# A nanobody against an Absicoccus SseB family protein

The target is an SseB family protein from Absicoccus, possibly a single domain of it.

Target sequence: MLRAVWLFFTRRVMSLTNQIQSYMQEPTKTKLADTLILLCQNSLWMPMTILPKSGIKKVPDELIKGDRSYIPLFTDRKEIKDAYYNEFFWVRVSLPDLVDQYDAFVIDPFTTNFVIEKDLIEVIRQSRKEE

Starting nanobody, numbered sequentially along the chain: QVQLVESGGGLVQAGGSLRLSCAASGSISDIESMGWYRQAPGKQRELVAAINSGGKAVYADSVKGRFTLSRDNAKNTVYLQMNSLKPEDTAVYYCNVFGSRDYWGQGTQVTVSS

The two are predicted to dock like this:
């Protein structure tokens, strides 16, 4: 009884950033599932730019890692370097809203650098349909 | 979810000034960037100005130096000060909150007579 209450209390104070760090340090299927649930339940920061010449389209910034580009998403304002924050127009987004438009994300690229690609994106898509 | 209320439009002579306001209300914890668009008859909607939560603003070339966008983060309100107005500025002006889904105001008419 006391141990169950203590575990419940501990889970309620863990932040999304700490959950991602815990998964990245010691990956397990349970930690991955918990991380994806929390990530999908929280607003994230997404950097936007405005393309001047082709009309007034708002598009996300992209970060290049090897041969691929990723949409950067941030769990907390403090995960965003000030110079990077001041360069873009920011929106608050929900990851489940984005997975039909984009197929590669990186969460907190300046710290935890958690990559979400095809397999994890499909997990998120499937969990949306079951809700 | 988010409601946008524009005000301050109207009829003004060329060379005059107007100040538009847009107040955002509702579930507003996630508002970071806001802007103004305009649409003249027979034309596509175009960006006039946008501002982030830190106060950085960008402007369409056609309004730079004449329009100033500012925001009051405590009130989730943006203000567009429009000076040296020209007949070409005649349009319906729409407030916009950037997001996964853009939120739009109902629009306010600005008419600049020669």
């Amino acid at each position: 009884m006391l141990r169950a209450v203590w575990l419940f209390f501990t889970r309620r104070v863990m932040s999304l950033t700490n959950q991602i760090q815990s998964y990245m340090q010691e990956p397990t299927k349970t930690k991955l599932a918990d991380t994806l649930i929390l990530l999908c339940q929280n607003s994230l920061w997404m950097p936007m730019t405005i393309l001047p010449k082709s009309g007034i389209k708002k598009v996300p910034d992209e970060l290049i890692k090897g041969d691929r580009s990723y949409i950067p998403l941030f769990t907390d304002r403090k995960e965003i370097k000030d110079a990077y924050y001041n360069e873009f127009f920011w929106v608050r987004v929900s990851l489940p809203d984005l997975v039909d438009q984009y197929d590669a994300f990186v969460i907190d690229p300046f710290t935890t650098n958690f990559v979400i690609e095809k397999d994890l994106i499909e997990v998120i898509r499937q969990s949306r349909k079951e809700e | 979810q988010v409601q946008l209320v524009e005000s301050g439009g109207g009829l003004v002579q060329a060379g005059g000034s107007l100040r538009l306001s847009c107040a955002a209300s509702g579930s507003i914890s996630d508002i970071e960037s806001m802007g103004w668009y305009r649409q003249a008859p027979g034309k596509q909607r175009e960006l006039v100005a946008a501002i982030n939560s830190g106060g950085k603003a960008v402007y369409a070339d056609s309004v730079k130096g004449r329009f100033t966008l500012s925001r009051d983060n405590a009130k989730n309100t943006v203000y567009l000060q429009m000076n040296s107005l020209k007949p070409e500025d005649t349009a319906v002006y729409y407030c916009n909150v950037f997001g996964s889904r853009d939120y739009w105001g109902q629009g306010t008419q600005v008419t600049v007579s020669s």

All structures and binding changes described here were computed, not measured, and reflect how a predictive model rated each variant's interface.

## CDR2 and CDR1 contacts

The first variant carried K56F in the binder's CDR2, where the lysine had hydrogen bonded to the backbone of target E87. Predicted affinity decreased sharply against the starting design, which served as the reference. The model could not place the variant reliably. Phenylalanine has no side-chain hydrogen bond donor, and in this background the ring apparently offered nothing in exchange.

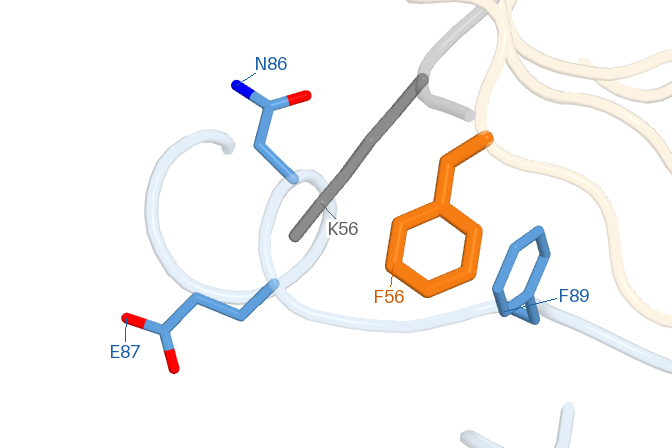
Binder mutation K56F near target N86, E87 and F89, with the old side chain in gray, the new one in orange and target residues in blue. These views use one predicted model apiece and draw its polar contacts as dashes; some don't hold up in repeat predictions, and the text doesn't count them.

In CDR1, D30E lengthened an acidic side chain that hydrogen bonded to target S43 and lay against target R92. Computed binding was essentially unchanged, so the reference kept D30. Glutamate made the same contacts, suggesting that the site had room for the extra carbon but no use for it.

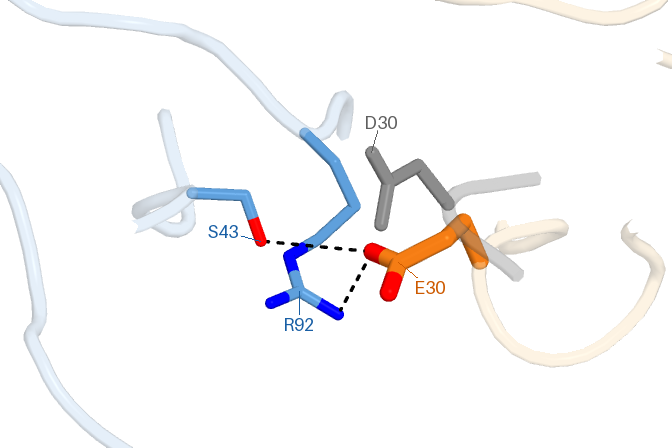
Binder mutation D30E with target S43 and R92.

S33F, also in CDR1, replaced a serine that rested against target F89, paired backbone to backbone with target W90 and made a further hydrogen bond to that backbone. This variant was inferior by the score, and its position on the target was uncertain. Backbone pairing requires a close approach, which a bulky ring may have obstructed.

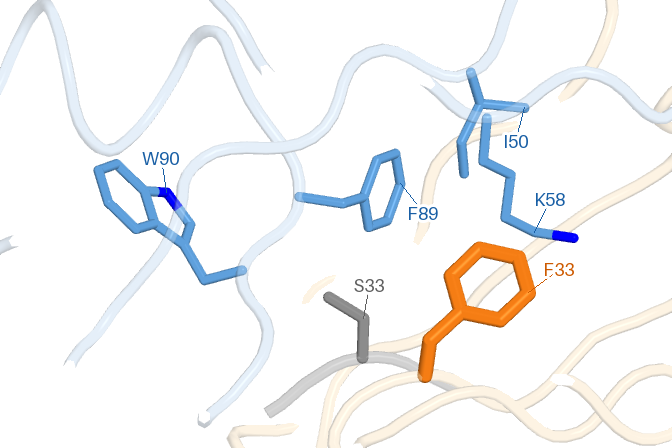
Binder mutation S33F with target I50, K58, F89 and W90.

## The loops around target F89

The next variant combined N52R in CDR2 with F98Y and G99R in CDR3. Binder N52 had hydrogen bonded to the backbone of target F88 and touched target F89. Binder F98 had nestled among target I50, K58, F89 and V91, while G99 only grazed target V91 and R92. The variant was expected to be a much weaker binder, and no dependable complex emerged. New arginines near target K58 and R92 could have brought crowding and charge repulsion, but no single mutation could be blamed.

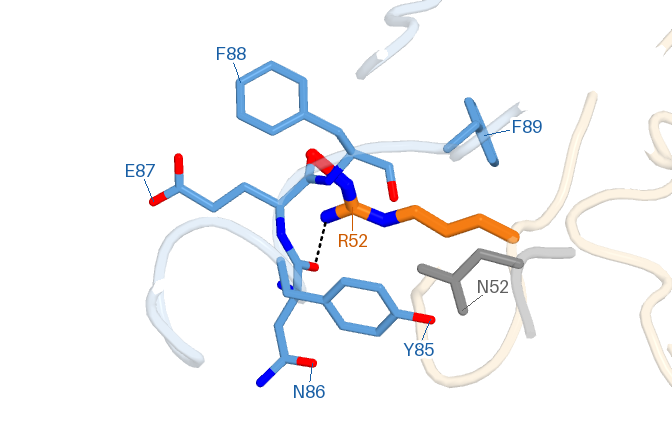
Binder mutation N52R with target Y85, N86, E87, F88 and F89.

A50T, S53T and G54L were made together in CDR2. Binder A50 had sat against target F89, S53 had hydrogen bonded to target Y85, and G54 had no consistent partner. Computed binding went down steeply, leaving the binding mode unresolved. Each mutation added bulk, and losing the glycine may also have restricted the loop's turn, though these effects could not be separated.

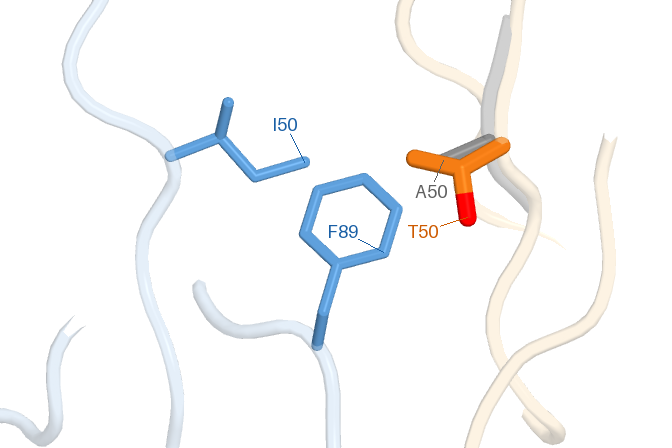
Binder mutation A50T with target I50 and F89, the variant overlaid on the earlier design's pose.

Another variant joined D30L in CDR1 to N96D and S100T in CDR3. Binder D30 had contacted target S43 and R92, N96 had hydrogen bonded to target K58, and S100 had touched target V93. The combination was predicted to bind more weakly and had no trustworthy placement. Aspartate might have suited the target lysine, but any benefit could have been masked, for example by the loss of polar contact at binder position 30.

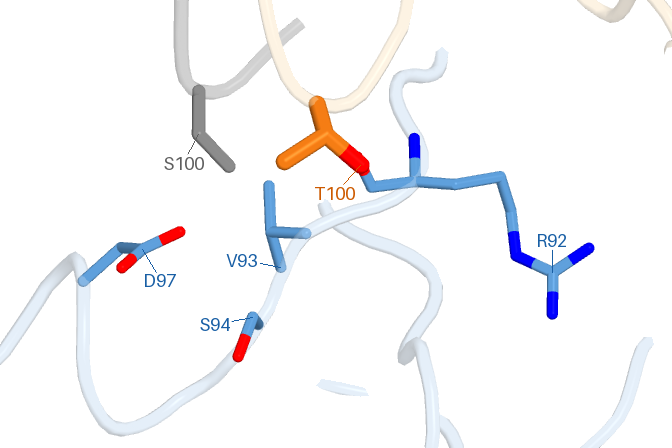
Binder mutation S100T with target R92, V93, S94 and D97.

I51W changed a CDR2 isoleucine that made only glancing contact with target F89. Predicted affinity decreased greatly, and the model did not settle on a complex. The old contact was too marginal to explain this. In nanobodies this residue usually points into the domain, so tryptophan may have disturbed the support beneath CDR2.

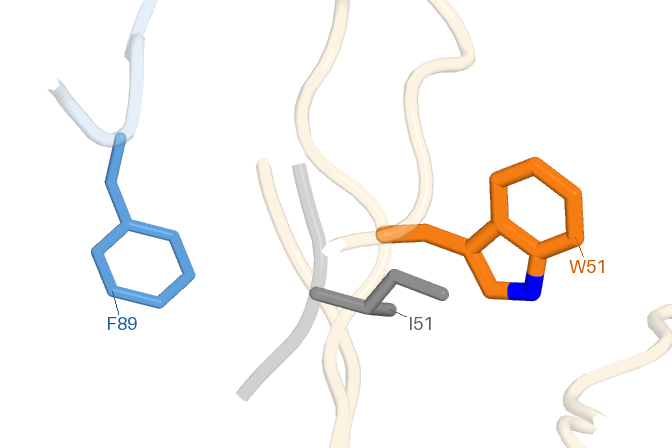
Binder mutation I51W with target F89.

## CDR2 beside target Y85 and E87

S53N, still on the starting design, replaced the binder serine that hydrogen bonded to target Y85. The variant was far superior by the score and became the reference. Asparagine kept a hydrogen bond to the tyrosine and also lay against it. Nearby, binder N52 gained a hydrogen bond to the backbone of target N86, and binder K56 gained packing and a salt bridge with target E87.

The longer neutral side chain seemed to seat CDR2 better along this stretch. That apparently outweighed losses in CDR1, where binder D30 and E32 stopped packing against target R92 and S33 gave up a hydrogen bond to the target W90 backbone.

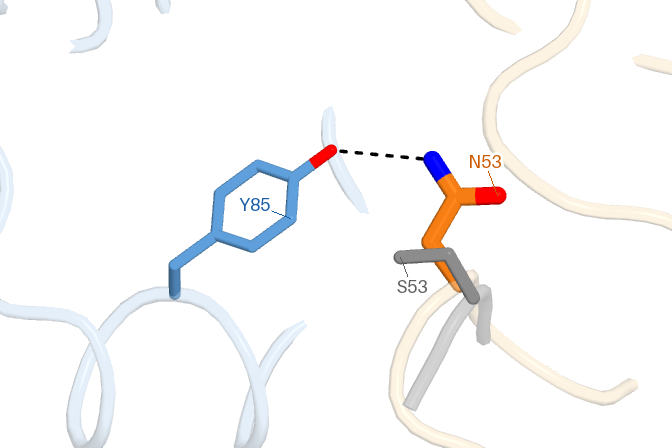
Binder mutation S53N with target Y85, the old binder overlaid on the new pose.

N53L, Y59N and G99N were then introduced together. Binder N53 had been engaging target Y85, Y59 had just brushed target P52, and G99 had formed a backbone-to-backbone hydrogen bond with target R92. The result was predicted to bind far more weakly, with no reliable geometry. Leucine's side chain cannot hydrogen bond to the tyrosine, but either accompanying mutation could also have contributed.

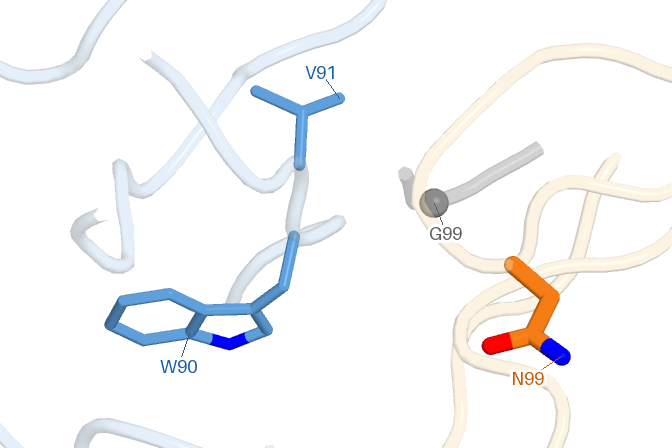
Binder mutation G99N with target W90 and V91, the variant overlaid on the earlier design's pose.

K56F was next tested on the N53 reference, whose lysine lay against target E87 and formed a salt bridge with it. Computed binding dropped a long way, and the complex was poorly defined. The likely cost was an ion pair removed without compensation.

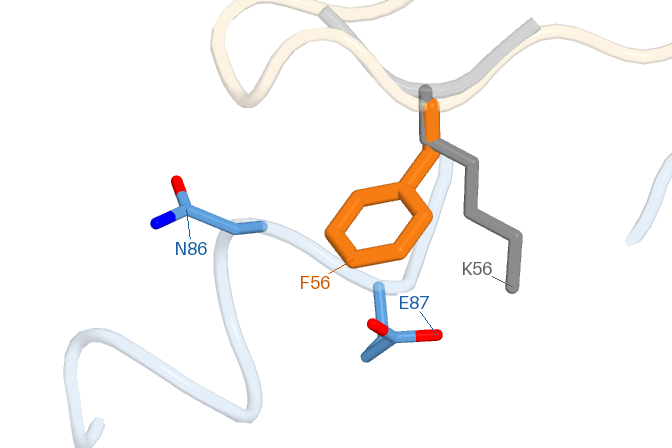
Binder mutation K56F with target N86 and E87, the variant overlaid on the earlier design's pose.

## CDR3 and binder position 56

S100L put a hydrophobic residue in CDR3 where serine had touched target R92. It was expected to be a weaker binder than the reference. The leucine reached target D97 and L98, binder D30 gained a salt bridge with target R92, and binder E32 gained a hydrogen bond to target W45 and contact with target R92. However, binder G99 lost its backbone pairing with target R92. The larger side chain may have displaced CDR3, although the contacts alone did not explain the net loss.

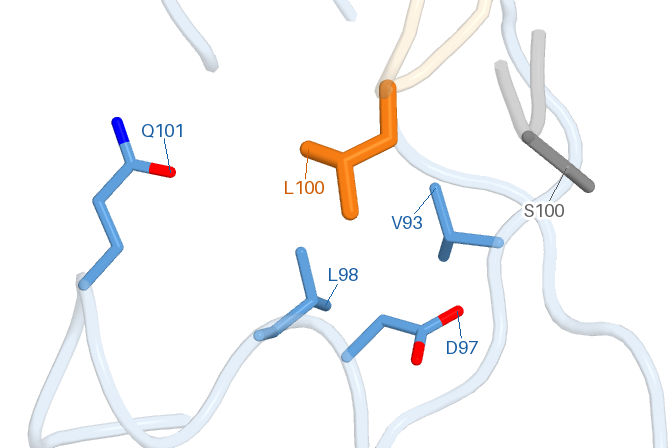
Binder mutation S100L with target V93, D97, L98 and Q101, the old binder overlaid on the new pose.

K56L exchanged the binder lysine paired with target E87 for an aliphatic residue. This variant ranked as far inferior by the score and could not be positioned with confidence. As with phenylalanine, hydrophobic bulk alone did not seem to replace the salt bridge in this background.

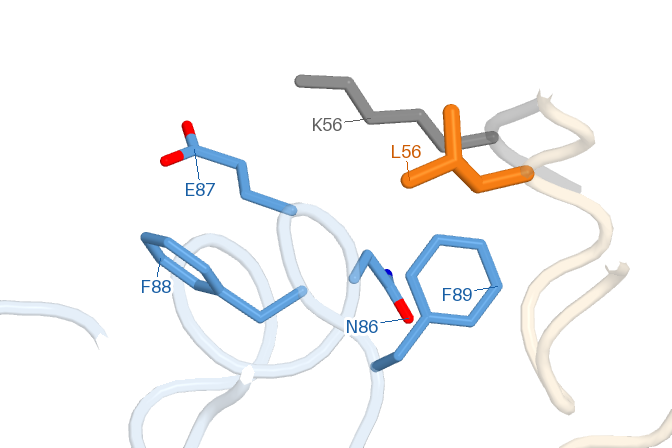
Binder mutation K56L with target N86, E87, F88 and F89.

F98L trimmed the CDR3 residue that lay among target I50, K58 and F89. Predicted affinity increased, and the reference now carried S53N and F98L. Leucine kept those contacts, added target V91 and hydrogen bonded through its backbone to target K58. In CDR1, binder S29 met target W45, I31 met target R77, and the D30 backbone bonded to target Y85. The smaller hydrophobe probably let the binder settle differently. Binder G99 lost its pairing with target R92 here too, so that bond was evidently dispensable.

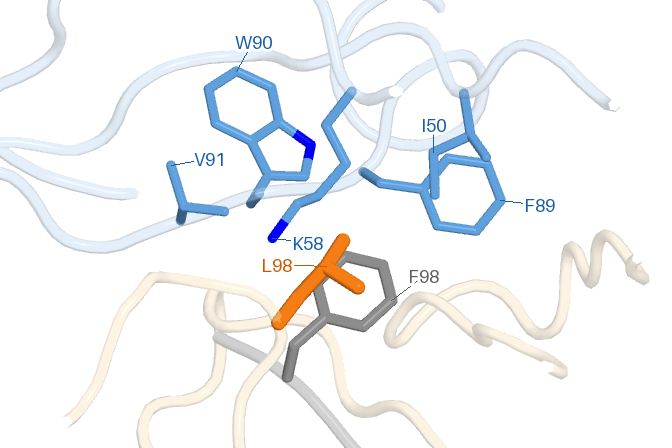
Binder mutation F98L with target I50, K58, F89, W90 and V91.

K56F was applied to this reference, in which the lysine formed a salt bridge with target E87, hydrogen bonded to its backbone and touched target F89. The variant was predicted to bind much more weakly. The ring retained only the F89 contact, and binder L98 stopped packing against target K58 and V91. Removing the polar anchor appeared to loosen CDR3 as well.

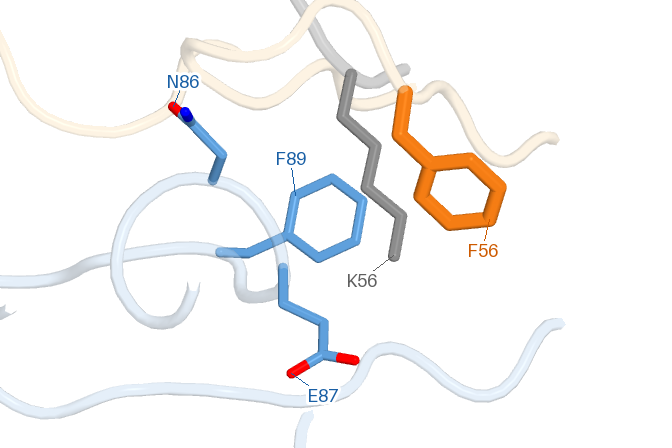
Binder mutation K56F with target N86, E87 and F89.

## The aromatic surface from target W45 to F89

A further variant combined E32D, K56F and L98F. Binder E32 had touched target W45, K56 had engaged target E87 and F89, and L98 had contacted target I50, K58, F89 and V91. Computed binding went up, and this variant became the reference.

The binder shifted on the target. Its D32 lay against target W45, Y85 and W90 and hydrogen bonded to Y85, while its F56 spread across target N86, E87, F88 and F89. Binder F98 contacted target I50, K58 and F89. Binder D30 gained packing and a salt bridge with target R92, and framework L47 met target I50. Lost in exchange were the contacts of binder S29 and I31 with target W45 and the D30 backbone bond to target Y85.

Because L98F restored the original residue, this sequence differed from the much lower-ranked S53N/K56F variant only by E32D. In that background, the shorter acid made the difference, plausibly by allowing a pose in which F56 packed broadly. E32D was never tested with lysine at position 56.

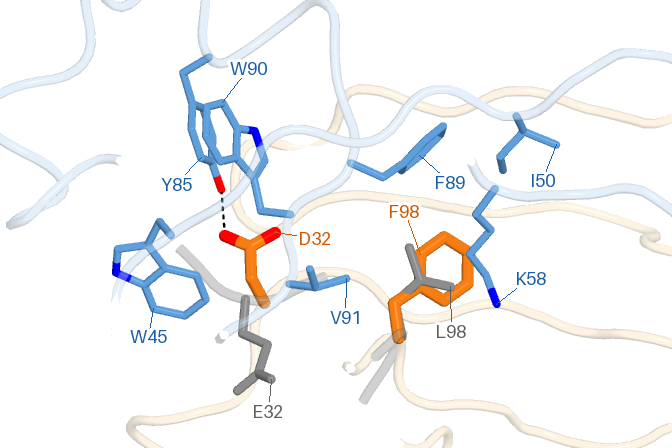
Binder mutations L98F and E32D with target W45, I50, K58, Y85, F89, W90 and V91.

D30N, F98R and G99V were made on that reference. Binder D30 had been salt bridged to target R92, F98 had rested among target I50, K58 and F89, and G99 had skimmed target V91. Predicted affinity decreased heavily, and no credible arrangement was found. Losing the ion pair and placing arginine in a largely hydrophobic site beside a target lysine were both plausible causes, but neither was isolated.

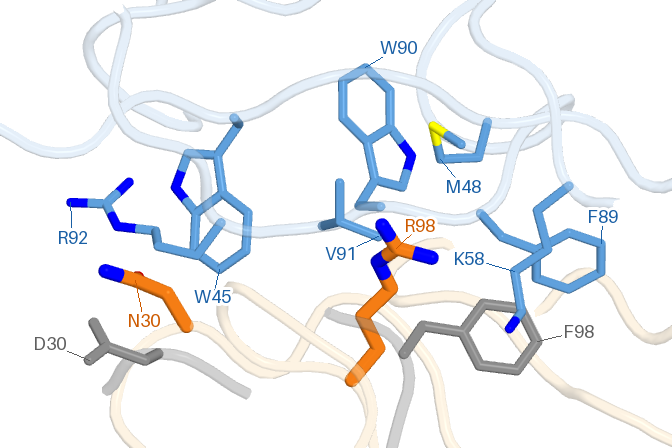
Binder mutations F98R and D30N with target W45, M48, K58, F89, W90, V91 and R92, the variant overlaid on the earlier design's pose.

N53D altered a CDR2 residue that now hydrogen bonded to target Y85 through its backbone. The variant was expected to be a far weaker binder, and its placement was unreliable. Aspartate has the same backbone and nearly the same shape, so the listed contact did not explain the drop. Its negative charge may have been unwelcome near target E87 and binder D32.

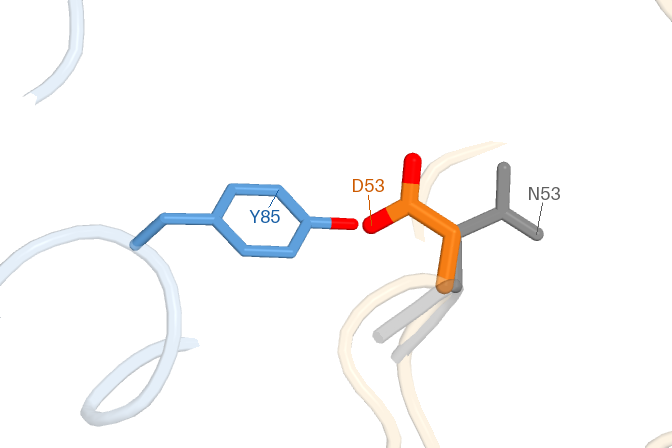
Binder mutation N53D with target Y85, the variant overlaid on the earlier design's pose.

## The complex as a whole

The best design carried E32D, S53N and K56F. It was far superior to the start by the score, and its interface was predicted with confidence.

Final nanobody: QVQLVESGGGLVQAGGSLRLSCAASGSISDIDSMGWYRQAPGKQRELVAAINNGGFAVYADSVKGRFTLSRDNAKNTVYLQMNSLKPEDTAVYYCNVFGSRDYWGQGTQVTVSS

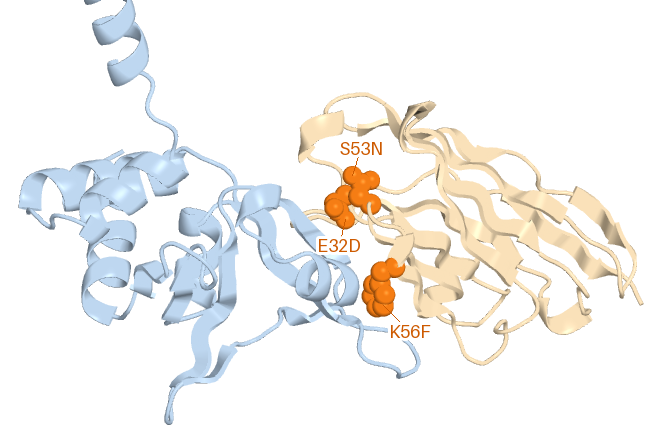
The whole final complex, with the target in pale blue, the binder in pale orange and the side chains that differ from the start as orange spheres.

## What this target wants from a binder

The predictions favored an interface centered on target Y85 through W90. Target F89 was surrounded by binder S33, A50, N52, F56, V58 and F98. Target Y85 took hydrogen bonds from binder D32 and from CDR2 residues 52 to 54. At the edges, binder D30 and D102 formed salt bridges with target R92 and K58, respectively.

The favored side chains were a neutral asparagine at binder position 53, a small residue at 33, and a hydrophobe at 98, where leucine and phenylalanine each served in a suitable background. Either acid was tolerated at 30 in the starting design. Positions 32 and 56 were best chosen together: with E32, the predictions preferred a lysine paired with target E87, whereas D32 supported a phenylalanine lying across target N86 to F89.

The predictions disfavored aspartate at binder position 53, large hydrophobes at 33, 51 and 100, and a hydrophobe at 56 while E32 remained. Arginines in CDR2 and CDR3 and replacements of binder G54 or G99 appeared only in unfavorable combinations, so the case against each is less certain.